# Shaping a minibinder against an antibiotic biosynthesis monooxygenase domain

The target was an antibiotic biosynthesis monooxygenase domain protein from Pseudomonadota: MSIAILYRWRVRPGYEAQFRQAWVEGTALIHQRCGSFGARLHEGEDGLFWSYALWPDEECRQRCFRGSGVLDHPAFPRMQEAVAEHFKEVRLEPCDDLLQPLPATTRGNKP

The starting design was an 83-residue minibinder: MKKEEIEKAKKVAKKLIKFVENEDSESYQFYVAYKLKKGVYIGYQKNTGTIKLNVGDKAKKKEIKDIEKRKKLIKEIVDKYLQ

Structure prediction before any mutation:
Amino acid sequence: MSIAILYRWRVRPGYEAQFRQAWVEGTALIHQRCGSFGARLHEGEDGLFWSYALWPDEECRQRCFRGSGVLDHPAFPRMQEAVAEHFKEVRLEPCDDLLQPLPATTRGNKP
Amino acid sequence: MKKEEIEKAKKVAKKLIKFVENEDSESYQFYVAYKLKKGVYIGYQKNTGTIKLNVGDKAKKKEIKDIEKRKKLIKEIVDKYLQ
């Protein structure tokens, strides 16, 4: 059964671009190497960033982080350098899914 | 060296030790890392009990099953970089 993980970080002022760049790189590696279903990053108030990440199941996520070696990549310490505060993750099970893609730019809308 | 840098490194050690002590929590991130000094990061990977040290683009890691030995190694690494 698919799962979602909701992550939250407080990012150091002035480090937002570093955080986002590293998060994008790390999240792409996780998808490429582990078969995650991707993630979306959201900028909130007070320096908070929220990530909603999807996985085929928890076993897949644990194999990725335990055994794949993906976390050896330098993007992850570079992302963590930007973080002022860590929060506990929240594990969710998707039950109804009506989410639509974000609107694409003109170059991204063609079939 | 600078008192502020020493106190920051001590806080890093305390944070990592708390992650080690909470090893069985399902609600925690699998990997956290903190800067000890420019270009040097210490990290902890949950589940495998791996302590990682990044210096520039190079990484060393050691998987340790004994929780007390994990805490000891973290303290040793941090103390080395307080010099």

The target site was largely helical. It offered nonpolar surface at F65, L71, P74, F76 and P77, alongside polar or charged D72, R78, Q80 and E81. A strand contributed H86 and F87, followed by K88 in a loop. The starting binder had no reliably predicted position on the target.

All structures and outcomes here were computed, not measured experimentally. Each trial made replacements in the working design, the best binder so far, and was compared with it.

## Trial 1: Y28K and K35H

Y28K with K35H reduced predicted binding. An aromatic loop residue became positively charged, while a lysine in the first strand became a shorter, mostly neutral histidine. Neither design had a dependable pose, so contacts could not explain the decline.

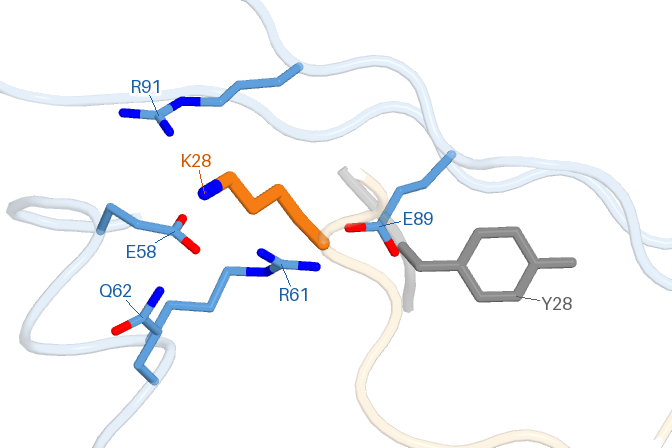
Y28K near target R61, Q62 and E89, with the old binder overlaid on the new pose (old side chain gray, new orange, target residues blue). The close-ups each come from a single predicted structure, whose polar contacts are dashed; the text follows the consensus of the predictions, so the two can differ.

## Trial 2: Y28H and T48Q

Y28H and T48Q left predicted binding about unchanged. A smaller ring and a longer polar side chain, both in loops, did not settle the binder on the target, and neither was kept.

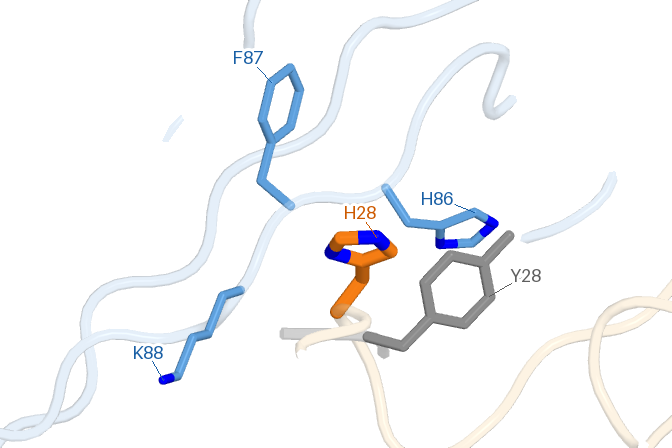
Y28H beside target H86, F87 and K88, with the binders superimposed.

## Trial 3: Q29V

Q29V was predicted to be tolerated. Trading a loop amide for a branched hydrocarbon mattered little while the interface was undefined, and the working design retained Q29.

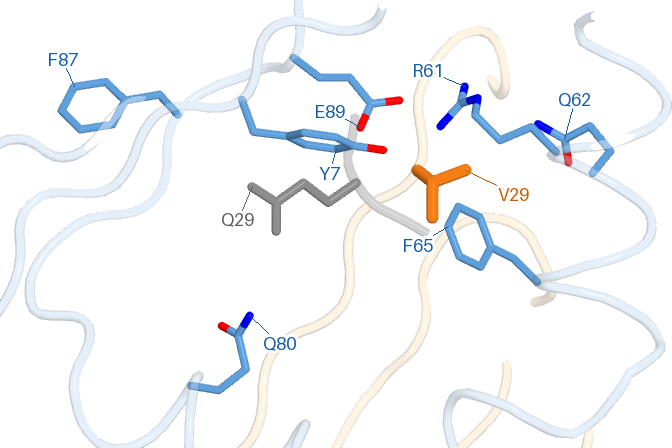
Q29V with target residues including F65, Q80 and F87.

## Trial 4: S27D and A33N

Together, S27D and A33N gave a poorer predicted binder. They added negative charge to a loop and polar bulk to the first strand, but this trial could not separate their effects.

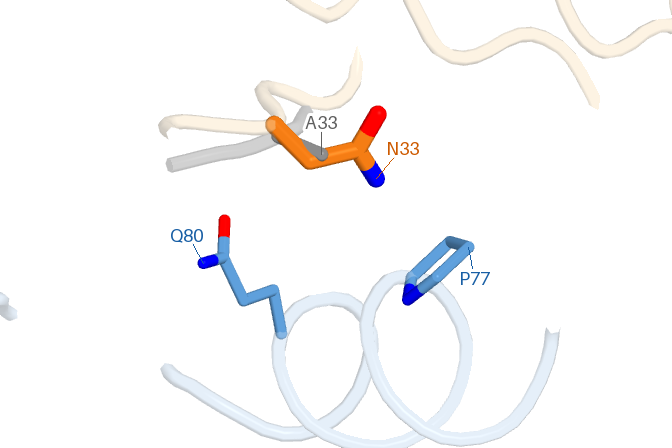
A33N beside target P77 and Q80.

## Trial 5: F30N and Y34F

With F30N and Y34F, predicted binding stayed much the same. The loop lost an aromatic ring and the first strand a hydroxyl. Placement remained uncertain, and the pair was dropped.

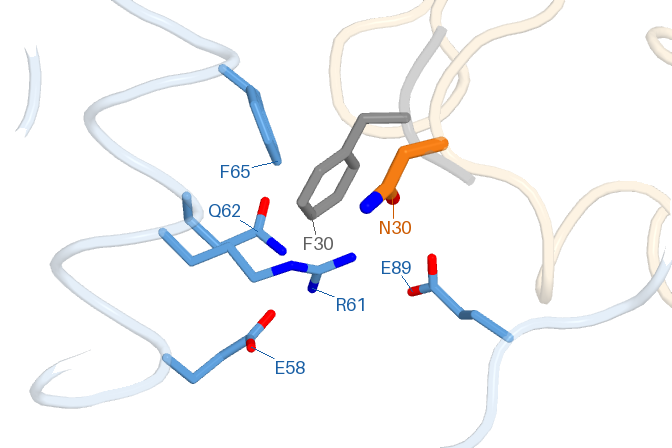
F30N near target R61, Q62 and F65.

## Trial 6: K14L and Y31M

K14L and Y31M were predicted to be tolerated. The first helix lost a charge, and a flexible thioether replaced a ring in the first strand. No clear pose emerged, and neither was retained.

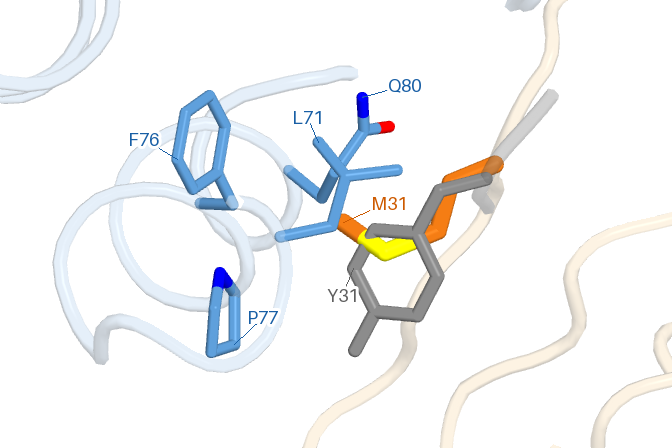
Y31M with target L71, F76, P77 and Q80.

## Trial 7: Y28N and A33L

Y28N plus A33L was predicted to weaken binding. The loop side chain shrank to an amide while the strand gained hydrophobic bulk. Either could have been responsible.

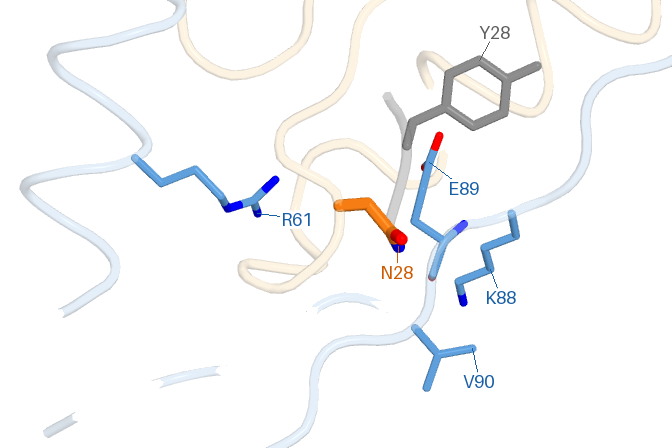
Y28N near target R61, K88, E89 and V90.

## Trial 8: S27D

S27D alone lowered predicted affinity. This loop aspartate was therefore unfavorable without A33N and might have accounted for trial 4, although no trustworthy contacts showed why.

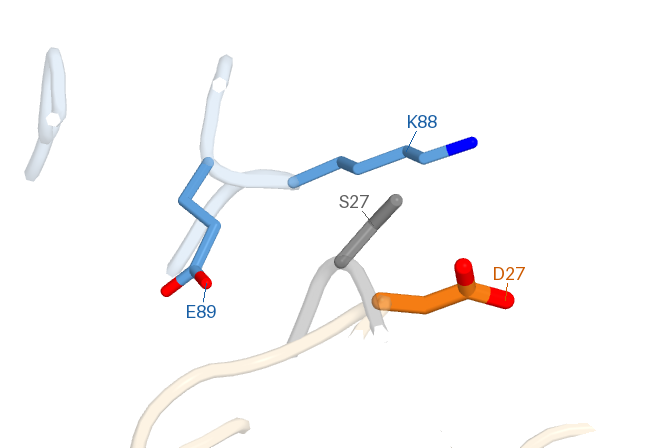
S27D beside target K88 and E89.

## Trial 9: F30W and A33D

F30W and A33D were predicted to be damaging as a pair. They enlarged a loop aromatic and put an acid on the first strand. The pose stayed unresolved, as did the cause.

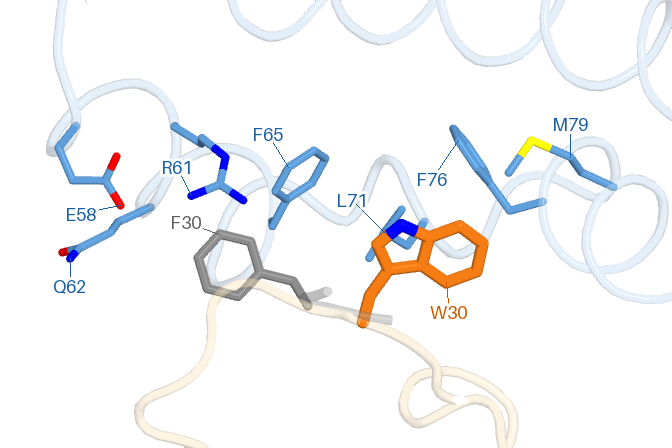
F30W with target residues including F65, L71 and F76.

## Trial 10: Y41R and N47Q

After Y41R and N47Q, predicted affinity was lower. A tyrosine in the second strand gave way to a positive charge, and a loop amide lengthened, again without interpretable contacts. The starting sequence remained the working design.

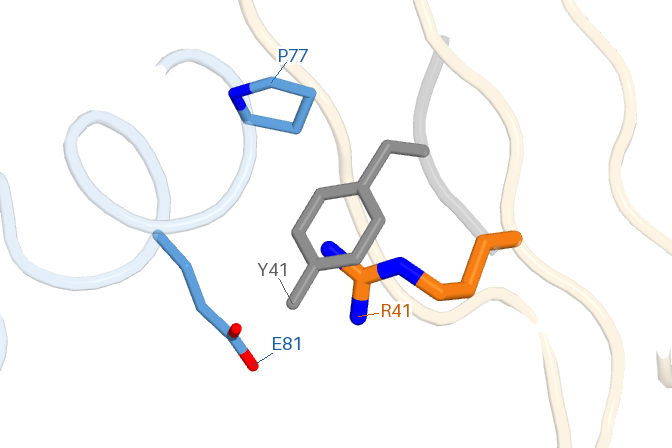
Y41R beside target P77 and E81.

## Trial 11: Y28V and A59V

Y28V and A59V greatly improved predicted binding, and both entered the working design. The binder now adopted a well-defined pose. Its V59, in the fourth strand, rested against target D72, whereas its loop residue V28 only grazed target R61 and E89.

Valine cannot pair with an aspartate's charge, but it can fit against the residue's carbon atoms, and its branched shape suits a strand. Either property might have helped at position 59, though this trial alone could not divide the credit.

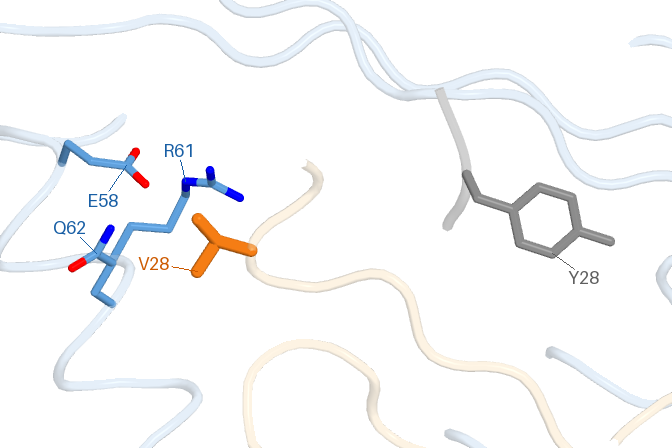
Y28V near target E58, R61 and Q62, with the binders superimposed.

## Trial 12: V59A

The reversal V59A sharply reduced predicted binding. Binder V59 had lain against target D72; with alanine there, the whole pose became uncertain again. V28 was thus insufficient to hold the pose without V59, perhaps because alanine reached less far or supported the strand less well. V59 stayed.

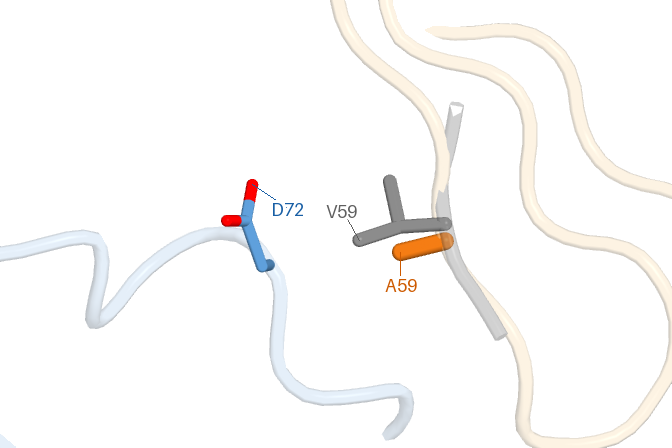
V59A beside target D72.

## Trial 13: A33G

A33G produced a far poorer predicted binder. The methyl group of binder A33 had nestled against target P77 and Q80, and without it the binder could no longer be placed reliably. Glycine probably left a gap, loosened the first strand, or both, so alanine was retained.

The earlier asparagine, leucine and aspartate variants were consistent with a small space here, but each had carried a second replacement and lacked a clear pose.

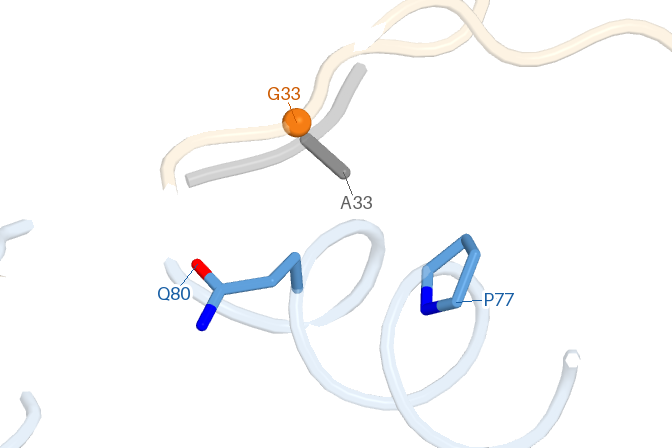
A33G with target P77 and Q80.

## Trial 14: N54Y

N54Y was predicted to strengthen binding greatly and was carried forward. In the binder's third strand, N54 had hydrogen-bonded to the backbone of target D72 and touched P77. Y54 instead bonded to the backbone of target L71 and lay against D72, P74 and P77.

Aromatic rings fit well against prolines, so tyrosine plausibly won by covering more surface while still supplying a polar anchor. Elsewhere, binder Q29 gained a hydrogen bond to target H86, while binder V32 lost contact with that histidine.

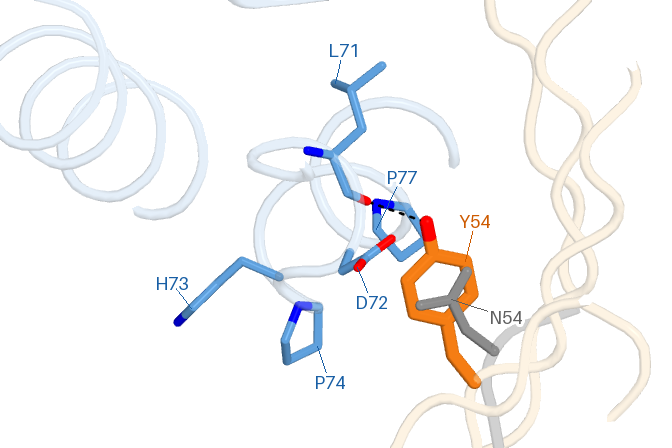
N54Y among target L71, D72, H73, P74 and P77.

## Trial 15: S27E and L82I

S27E with L82I gave higher predicted affinity, and both joined the working design. Neither position, one in a loop and the other in the second helix, touched the target consistently before or after. However, binder Y31 gained a backbone hydrogen bond to target Q80.

The benefit may have been indirect and could not be assigned to either replacement. Given this result, the earlier S27D setback did not establish a general rule against negative charge at position 27.

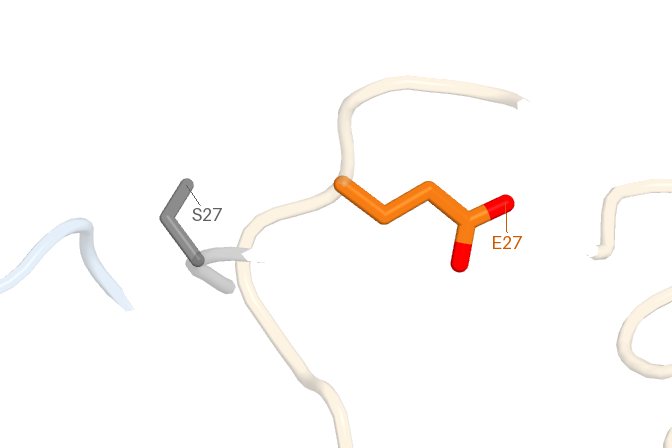
S27E with the binders superimposed and no target residue near enough to draw.

## Trial 16: K10R and Q29N

K10R and Q29N reduced predicted binding and were discarded. Binder position 10, in the first helix, made no lasting target contact with either side chain. Binder Q29 had hydrogen-bonded to target Q80 and H86, whereas N29 merely rested against H86.

Binder Y31 also lost its backbone hydrogen bond to target Q80, and binder Y54 lost contact with target P74, although binder Q45 newly touched target L71. Asparagine, one carbon shorter, probably lacked the reach for glutamine's bonds, but an effect of K10R could not be excluded. Q29V had been tolerated before a defined pose existed, suggesting that glutamine's value depended on the surrounding interface.

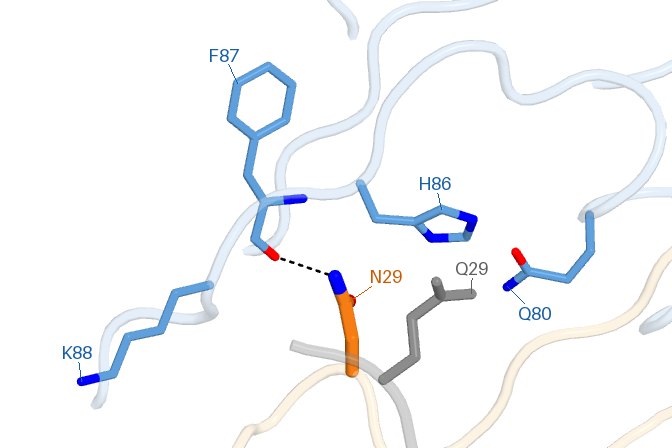
Q29N near target Q80, H86, F87 and K88.

## The final design

The best design came from trial 15 and carried S27E, Y28V, N54Y, A59V and L82I. It was a far better predicted binder than the start, with a confidently modelled interface.

Its sequence was: MKKEEIEKAKKVAKKLIKFVENEDSEEVQFYVAYKLKKGVYIGYQKNTGTIKLYVGDKVKKKEIKDIEKRKKLIKEIVDKYIQ

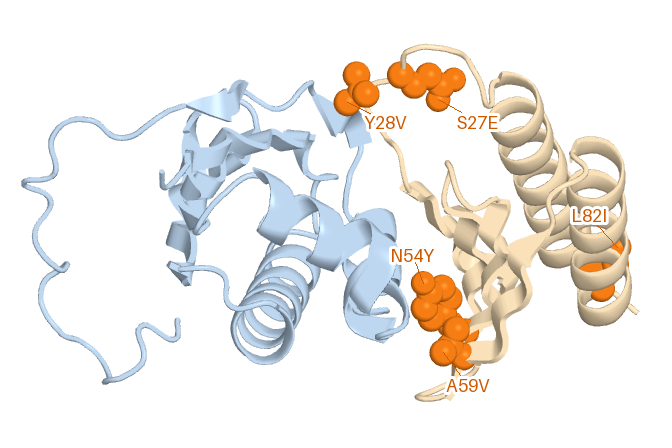
The final complex, with the target pale blue, the binder pale orange and side chains differing from the start as orange spheres.

## What this target wants from a binder

The predictions most clearly favored close packing along target L71 to Q80: a binder valine at 59 against D72, a tyrosine at 54 covering the prolines and bonding to the L71 backbone, and a small alanine at 33 against P77 and Q80. Less directly, they favored a long amide at binder position 29, reaching target Q80 and H86.

Other contacts completed the modelled interface, although their individual worth was not isolated. Binder V28 lay against target H86, F87 and K88, and the binder's aromatic F30 and Y31 together covered target F65, L71 and F76. Binder Y41 hydrogen-bonded to target E81, and binder Q45 to the backbone of target F65. Lysines formed salt bridges with the target's acids: binder K35 with E81, and binder K52 and K61 with D72.

The predictions argued against shrinking binder positions 33 or 59 and, more tentatively, against enlarging 33, shortening 29 or placing aspartate at 27. Overall, they favored snug nonpolar and aromatic contacts, supported by polar side chains long enough to meet their partners.